The target is a SpoVT-AbrB domain-containing protein from Bacillaceae.

Target sequence: MYTKNYSVPVELNKAIDMIIECTVSTRFTVRIPKLIREILSISPGDLVNVGFSNNQEALLISKAIHDTIDNKIIVSKSNIITIPVELRRYLNIKRGDQFKIYNINNRIMVLMKKK

Starting antibody Fv, numbered sequentially along each chain: VH: QVQLQQSGPGLVKPSGTLSLTCAVSGASVSGFRTWSWVRQSPGRGLEWIGGIFFKGITDYSPSLKSRVTMSVDQPKNQFSLHLTSVTAADTAVYYCARLSSVTAYWGQGTLVTVSS VL: DIQLTQSPSSLSVSVGDRVTITCRASQAIDFLLAWYQQKPGKAPKLLLYAVEYLQSGVPSRFSGSGSGTDFTLTISSLQPEDFATYYCQHYDEYYFFGGGTKVEIK

Co-folded model of the target and the binder:
Amino acid sequence: MYTKNYSVPVELNKAIDMIIECTVSTRFTVRIPKLIREILSISPGDLVNVGFSNNQEALLISKAIHDTIDNKIIVSKSNIITIPVELRRYLNIKRGDQFKIYNINNRIMVLMKKK
Amino acid sequence: QVQLQQSGPGLVKPSGTLSLTCAVSGASVSGFRTWSWVRQSPGRGLEWIGGIFFKGITDYSPSLKSRVTMSVDQPKNQFSLHLTSVTAADTAVYYCARLSSVTAYWGQGTLVTVSS
Amino acid sequence: DIQLTQSPSSLSVSVGDRVTITCRASQAIDFLLAWYQQKPGKAPKLLLYAVEYLQSGVPSRFSGSGSGTDFTLTISSLQPEDFATYYCQHYDEYYFFGGGTKVEIK
């Protein structure tokens, strides 16, 4: 039996601050900023992987390249994603929460909850 | 390829406990994902019973919450459903499933009949 | 809770017919609306997710549309293997299923 990765192990100290913030909507969605969509090559209809950092303080979003049963979500026509309910409950994400956006290696968008 | 194989008795006496197990192959049961149970009967159609998530966190349908428990057996890579105080209204085909907004994998189904 | 009402509850159709099945939500939902196909004696199979996107291996004769409270599944030219019951499904906190639409081949 093979274990598949369910989150992306990342070194948050290598994250580059994009000087962009986003807010969780009343429907638990976040909009992917244009700069991030360009860097990660994300378009409406694409699937993205959504996970959390090793310290469980950040959401990690990357383009889904591999076929997996885990944590894939679709990018809507409006370039929004819906945070999976299990992730928002586990990370205690609430409507109106604000996140700072970071980029790791032009592959991973990192959403850090503002304190 | 993810596969879900169900096991458990197909006959349960009234007021007893319905117990089913789902063996997972091709993925870890303890991963960061929810494993669900769904049942189906002619009168109620498809009804989500609940799910078990990472670290044993459970979420149950409000209508069944008082009678349902779910658990994970990590060494066996299995998850289980227990429904207590059953009546004839609980007669249904029970499915284990991996459900998300973009994927669905189902077990083969188990007809469970509640009868004397 | 969200209620999903499907119509019609059943229909008899001929091979080649265009089939339209509707799903109405009791309140506005976003885009997390899926369609499942279930054949007798089998588990449900995911056909479409996020209103309009086909699951891998699903024929292009299946399509989905809608927004707000009203959603449709369309089969452009019914084939013999499309005899089944079709369910809409919405995911928010819980999984909500429609009552189903049985498509019988005349």

All structures and effects here are computed predictions, and none has been confirmed by experiment.

The first design is heavy S28L/light I29D. Heavy Ser28 in CDR-H1 has no steady target contact, and light Ile29 in CDR-L1 only grazes target Arg27. Predicted affinity falls sharply, so the starting sequence remains the baseline. The complex cannot be placed reliably, leaving no new contacts to interpret. Putting a charge where an isoleucine may support its loop could be responsible, but the two mutations cannot be separated.

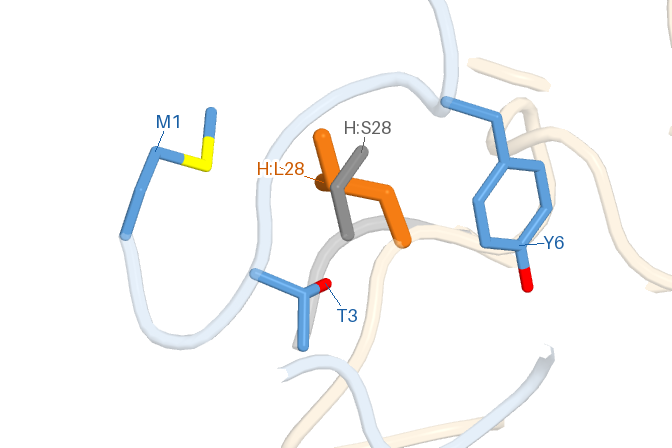
Heavy S28L near target Met1, Thr3 and Tyr6, with the old side chain gray, the new one orange and target residues blue. Only one of the repeated predictions is pictured each time, with dashes for its possible hydrogen bonds; only those that persist from model to model count as bonds in the text.

Next is light Y49R, at a framework position where the tyrosine rests against target Ile74. This design comes out ahead in the prediction and becomes the baseline. The arginine keeps the Ile74 contact, reaches target Leu47 and forms a salt bridge with target Asp67, although light Glu52 loses its salt bridge to target Lys77. Arginine probably suits the spot because its long stem can lie along hydrophobic residues while its charged tip reaches an acid.

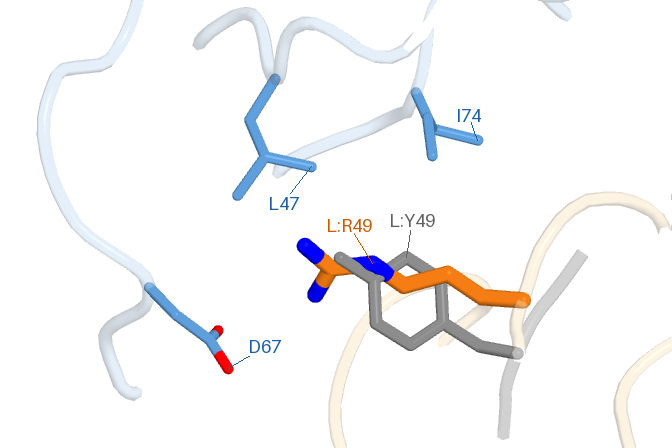
Light Y49R with target Leu47, Asp67 and Ile74.

Light F31H/R49Y changes that arginine back and also replaces light Phe31, which lies against target Ser76, Ile80 and Ile81. The result is inferior by the score, and neither mutation is kept. The histidine touches only Ser76, while the tyrosine holds Ile74 without Leu47 or Asp67. A smaller, more polar ring plausibly covers the isoleucines less well, though giving up the arginine could explain the drop too.

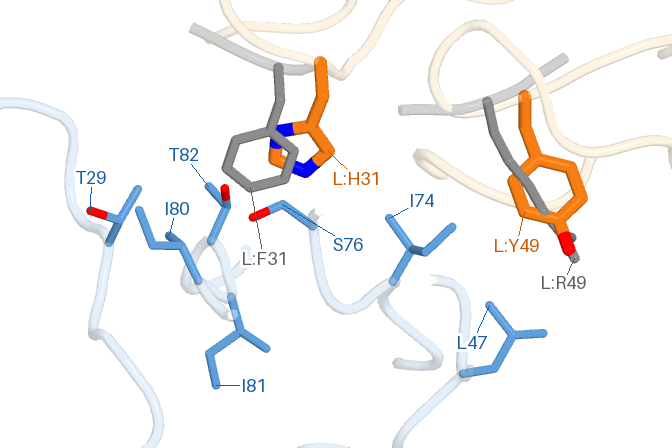
Light F31H/R49Y with target Leu47, Ile74, Ser76, Ile80 and Ile81.

In CDR-L3, light D92M replaces an aspartate that forms a salt bridge with target Arg88. The design comes out far behind in the prediction and is dropped. The methionine leans on target Arg27 instead, and neighboring light Tyr91 and Glu93 lose their packing against target Val85 and Arg89. This single mutation suggests that the acid helps hold the loop against the target's arginine-bearing helix.

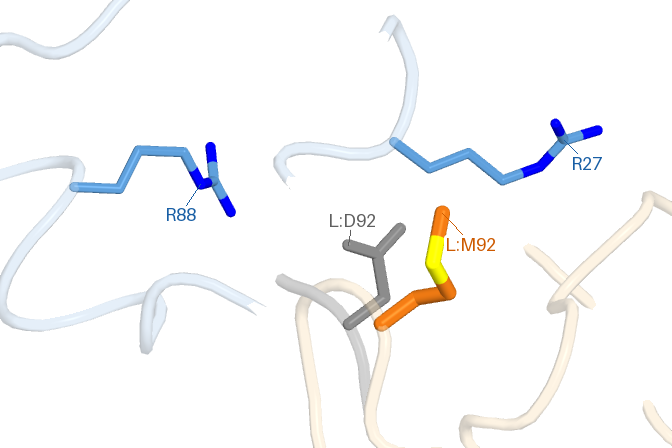
Light D92M with target Arg27 and Arg88.

Heavy T103A/light F31M alters a CDR-H3 threonine that just brushes target Thr68, along with the phenylalanine on target Ser76, Ile80 and Ile81. By the score it is greatly inferior, and the baseline stands. No dependable binding arrangement emerges. Flexible methionine may be a poor substitute for a flat ring, but the alanine could share the blame.

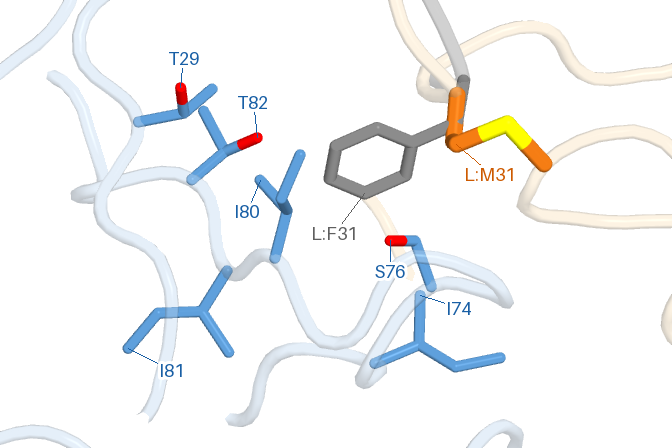
Light F31M with target Ile74, Ser76, Ile80, Ile81 and Thr82.

Heavy F53A/light F31Y varies the same light-chain phenylalanine and trims heavy Phe53, a CDR-H2 residue that sits against target Glu86. Predicted affinity is essentially unchanged, so the pair is not adopted. The alanine hardly reaches Glu86, whereas the tyrosine contacts target Ile74, Ser76 and Ile80 and hydrogen-bonds to the backbone of target Ile74 and Thr82. A gain from the hydroxyl may be offsetting a loss from the missing ring, or both effects may be small.

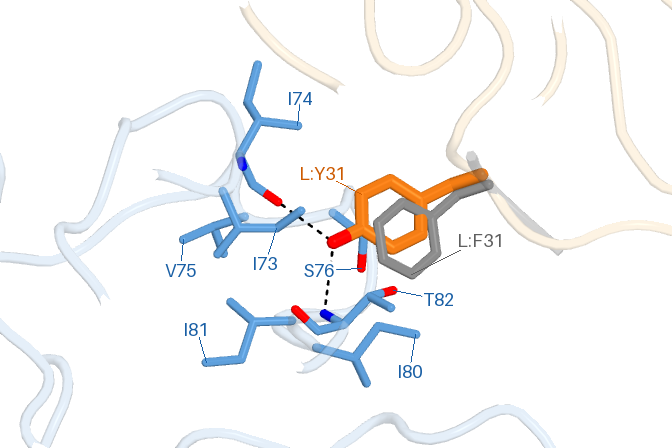
Light F31Y with target Ile74, Ser76, Ile80 and Thr82.

Light E52D shortens a CDR-L2 glutamate that has only a glancing contact with target Lys77. Predicted affinity falls steeply, and the glutamate stays. Yet the aspartate forms a salt bridge with Lys77. Elsewhere, light Arg49 loses target Leu47 and light Tyr53 loses target Pro44, while the heavy chain gains some contacts. These shifts do not readily explain so large a drop, and they show that a new salt bridge need not improve a design.

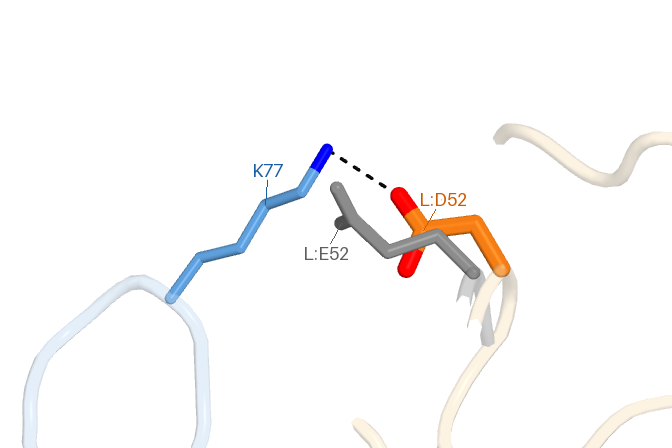
Light E52D beside target Lys77.

Two aromatic residues change in heavy F32T/light Y91L. Heavy Phe32 nestles against target Phe52 and Leu87, while light Tyr91 touches target Val85 and hydrogen-bonds to target Glu86. This one comes out behind in the prediction and is set aside. The threonine contacts target Tyr6 in place of the phenylalanine's partners, and the leucine has no steady partner. Threonine is probably too small for that hydrophobic site, and leucine cannot supply the hydrogen bond, so either could be costly.

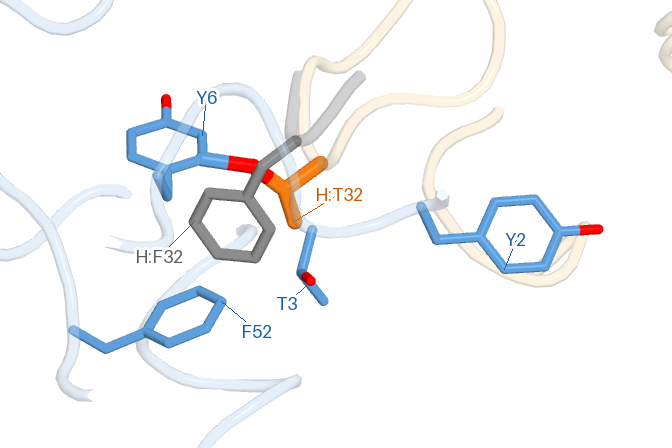
Heavy F32T with target Tyr6 and Phe52, the old binder laid onto the new pose.

Light D30E/E93I involves two acids: light Asp30 lies against target Arg27, and light Glu93 packs and pairs with target Arg89. The design is level with the baseline by the score and is not carried forward. The new glutamate keeps Arg27 and adds a hydrogen bond to target Thr29, while the isoleucine only skims target Arg88 and Arg89. The lost salt bridge may be dispensable, or the change at position 30 may compensate for it.

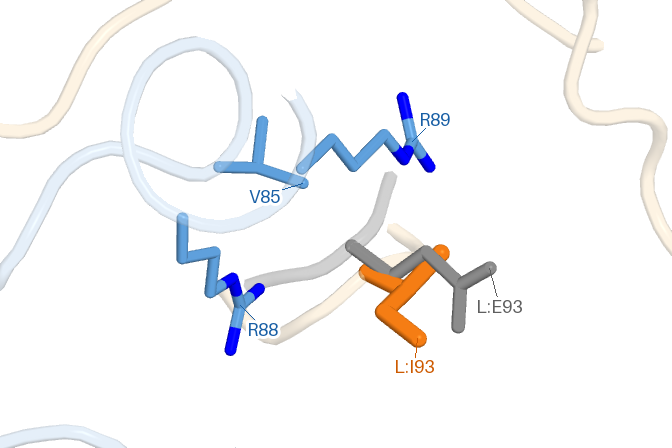
Light E93I with target Val85, Arg88 and Arg89.

Heavy G26W/S28D changes two CDR-H1 residues, neither of which has a consistent contact with the target. Predicted affinity rises, making this the new baseline. The aspartate rests against target Tyr2, and the tryptophan touches the same residue lightly. Extending the interface toward the target's N-terminus may be the benefit, although a change in loop shape is also possible and neither mutation can be credited alone.

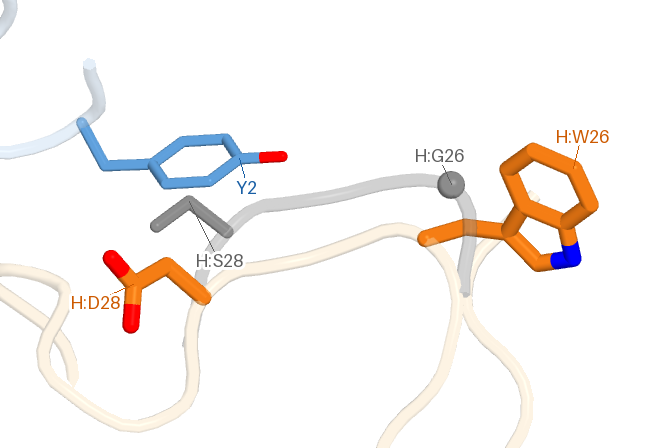
Heavy G26W/S28D with target Tyr2.

In the same loop, heavy A27L/G31I enlarges an alanine that touches target Ile69 and a glycine with no regular partner. The pair is inferior by the score and is discarded. The leucine still meets Ile69 and the isoleucine reaches target Lys4, but heavy Arg33 and Trp35 lose their packing on Ile69, and heavy Arg98 loses its hydrogen bond to that residue's backbone. The extra bulk, or the loss of glycine's flexibility, may disturb the fit around Ile69.

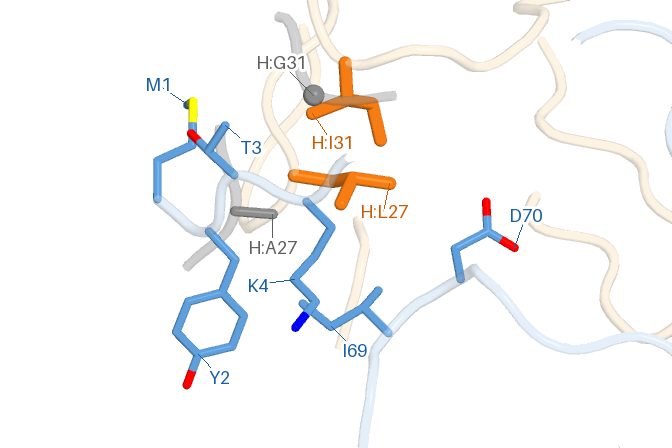
Heavy A27L/G31I with target Lys4, Ile69 and Asp70.

Heavy T103Q/light F31Y revisits heavy Thr103, which now has no steady contact, and light Phe31, still against target Ser76, Ile80 and Ile81. The design comes out ahead in the prediction and takes over as the baseline. The glutamine hydrogen-bonds to the backbone of target Thr68. The tyrosine keeps the old packing, adds target Ile74, and hydrogen-bonds to the backbone of target Ile74, Ile80 and Thr82. Nearby, light Asp30 gains a hydrogen bond to Thr82, and light Asp92 picks up its salt bridge to target Arg88 again.

Both new side chains appear to satisfy available backbone groups. Since F31Y gave no net gain alongside heavy F53A, its own share remains uncertain.

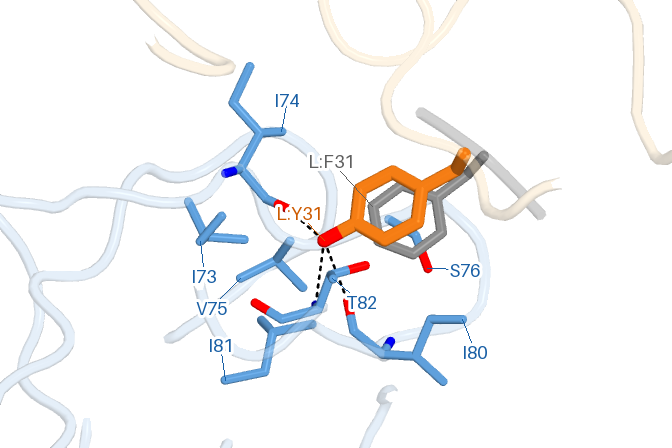
Light F31Y with target Ile74, Ser76, Ile80, Ile81 and Thr82.

Light Y53L replaces a CDR-L2 tyrosine that spans target Gly45 and Ile74. Predicted affinity falls, so the tyrosine is retained. Leucine keeps Ile74 but loses Gly45. Glycine leaves the backbone open to a flat ring, which a shorter, branched side chain probably cannot cover as well.

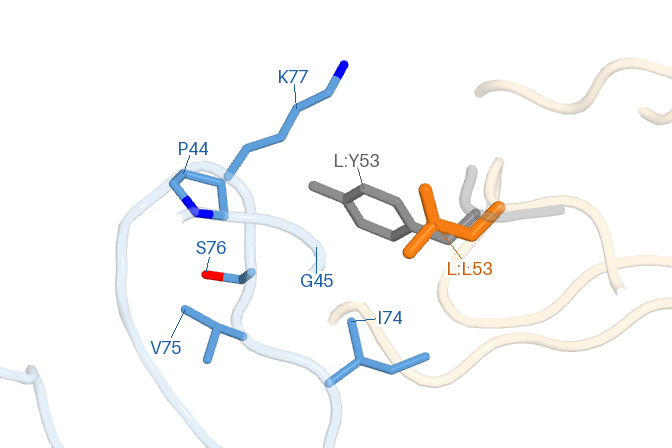
Light Y53L with target Pro44, Gly45 and Ile74.

Heavy D28M/light Y53E changes that tyrosine again, together with the heavy-chain aspartate resting on target Tyr2. It comes out behind in the prediction, leaving the baseline in place. The methionine finds no lasting contact, and the glutamate, like leucine before it, keeps target Ile74 but misses Gly45. That fits a preference for a ring at position 53, though losing Tyr2 may also matter.

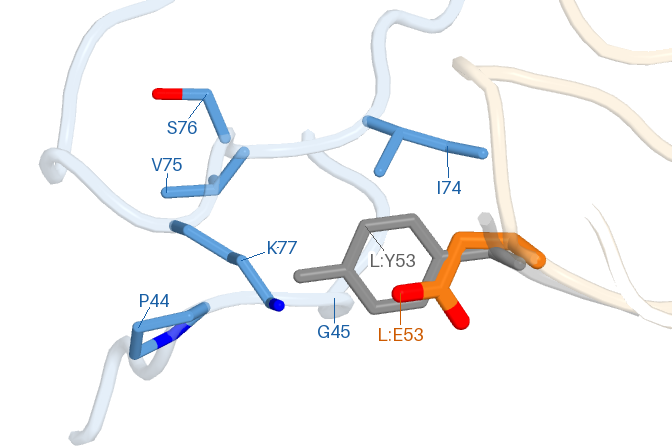
Light Y53E with target Pro44, Gly45 and Ile74.

Light Y95W enlarges a CDR-L3 tyrosine that sits just within reach of target Val85 and Glu86. The design is inferior by the score and is not kept. Tryptophan makes no steady target contact, heavy Phe32 loses Glu86, and light Tyr31 loses its packing on target Ile81 and its hydrogen bond to the Ile80 backbone. The larger ring may be nudging neighboring loops out of position.

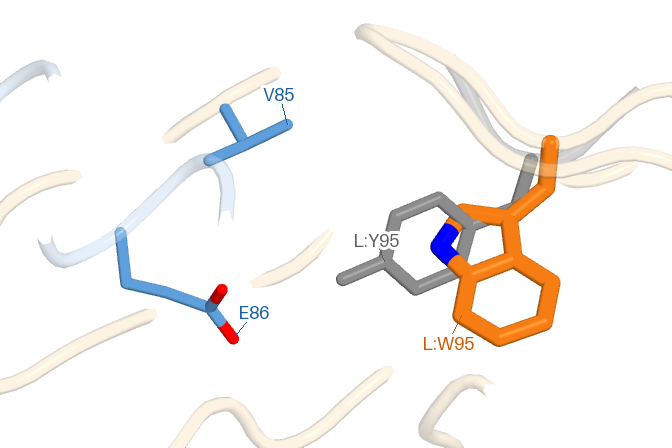
Light Y95W with target Val85 and Glu86.

Light Y31F/R49Y restores two starting residues. In this baseline, light Tyr31 has its backbone hydrogen bonds and its packing on target Ile74, Ser76, Ile80 and Ile81, while light Arg49 touches only Ile74. Predicted affinity falls a long way, and both reversions are rejected. Phe31 keeps just Ile74 and Ser76, and Tyr49 contacts target Leu47 and Ile74. Light Asp30 also loses its bond to target Thr82, and light Asp92 its salt bridge to target Arg88. The contacts point to the missing hydroxyl at position 31, but Arg49 was beneficial on its own earlier, so both reversions may contribute.

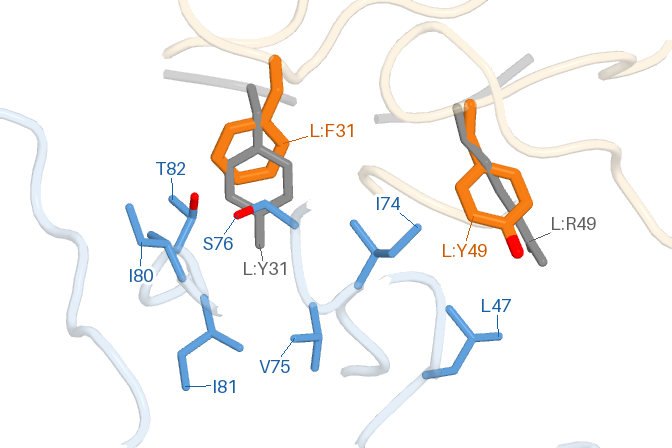
Light Y31F/R49Y with target Leu47, Ile74, Ser76, Ile80 and Thr82.

The best design overall carries heavy G26W/S28D/T103Q and light F31Y/Y49R. It is far superior to the start by the score, and its interface is predicted with confidence.

Final sequence: VH: QVQLQQSGPGLVKPSGTLSLTCAVSWADVSGFRTWSWVRQSPGRGLEWIGGIFFKGITDYSPSLKSRVTMSVDQPKNQFSLHLTSVTAADTAVYYCARLSSVQAYWGQGTLVTVSS VL: DIQLTQSPSSLSVSVGDRVTITCRASQAIDYLLAWYQQKPGKAPKLLLRAVEYLQSGVPSRFSGSGSGTDFTLTISSLQPEDFATYYCQHYDEYYFFGGGTKVEIK

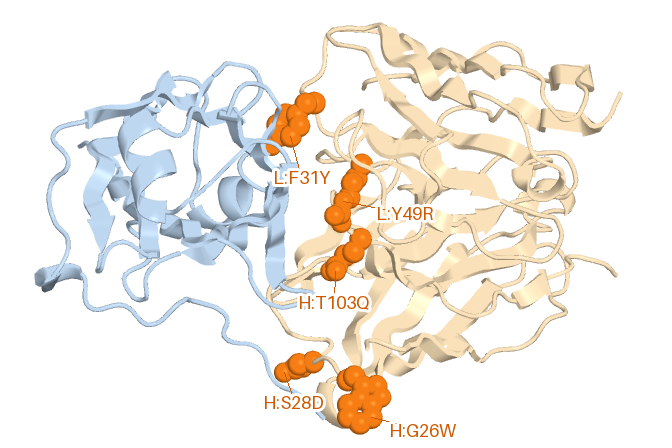
The final complex, with the target pale blue, the binder pale orange and side chains that differ from the start as orange spheres.

Along the target strands bearing Ile74, Ile80 and Thr82, the predictions favor hydrophobic packing combined with hydrogen bonds to the backbone. That means tyrosine at light 31, with a second tyrosine at light 53 to cover target Gly45. Arginine is preferred to tyrosine at light 49, although its salt bridge to target Asp67 does not persist in the final model.

At the target helix from Val85 to Tyr90, they favor an acid at light 92 facing Arg88, the aromatic heavy Phe32 against Leu87 and nearby Phe52, and light Tyr91 bonding to Glu86. Around target Thr68 and Ile69, they favor glutamine at heavy 103 and small residues at heavy 27 and 31, while heavy Trp26 and Asp28 extend the interface to target Tyr2. Several of these preferences rest on paired mutations and are less certain individually.

The changes to avoid, going by the predictions, are removing the rings at light 31, light 53 or heavy 32, replacing the acid at light 92 with a hydrophobic residue, shortening light Glu52, and adding bulk at light 95 or at heavy 27 and 31 together.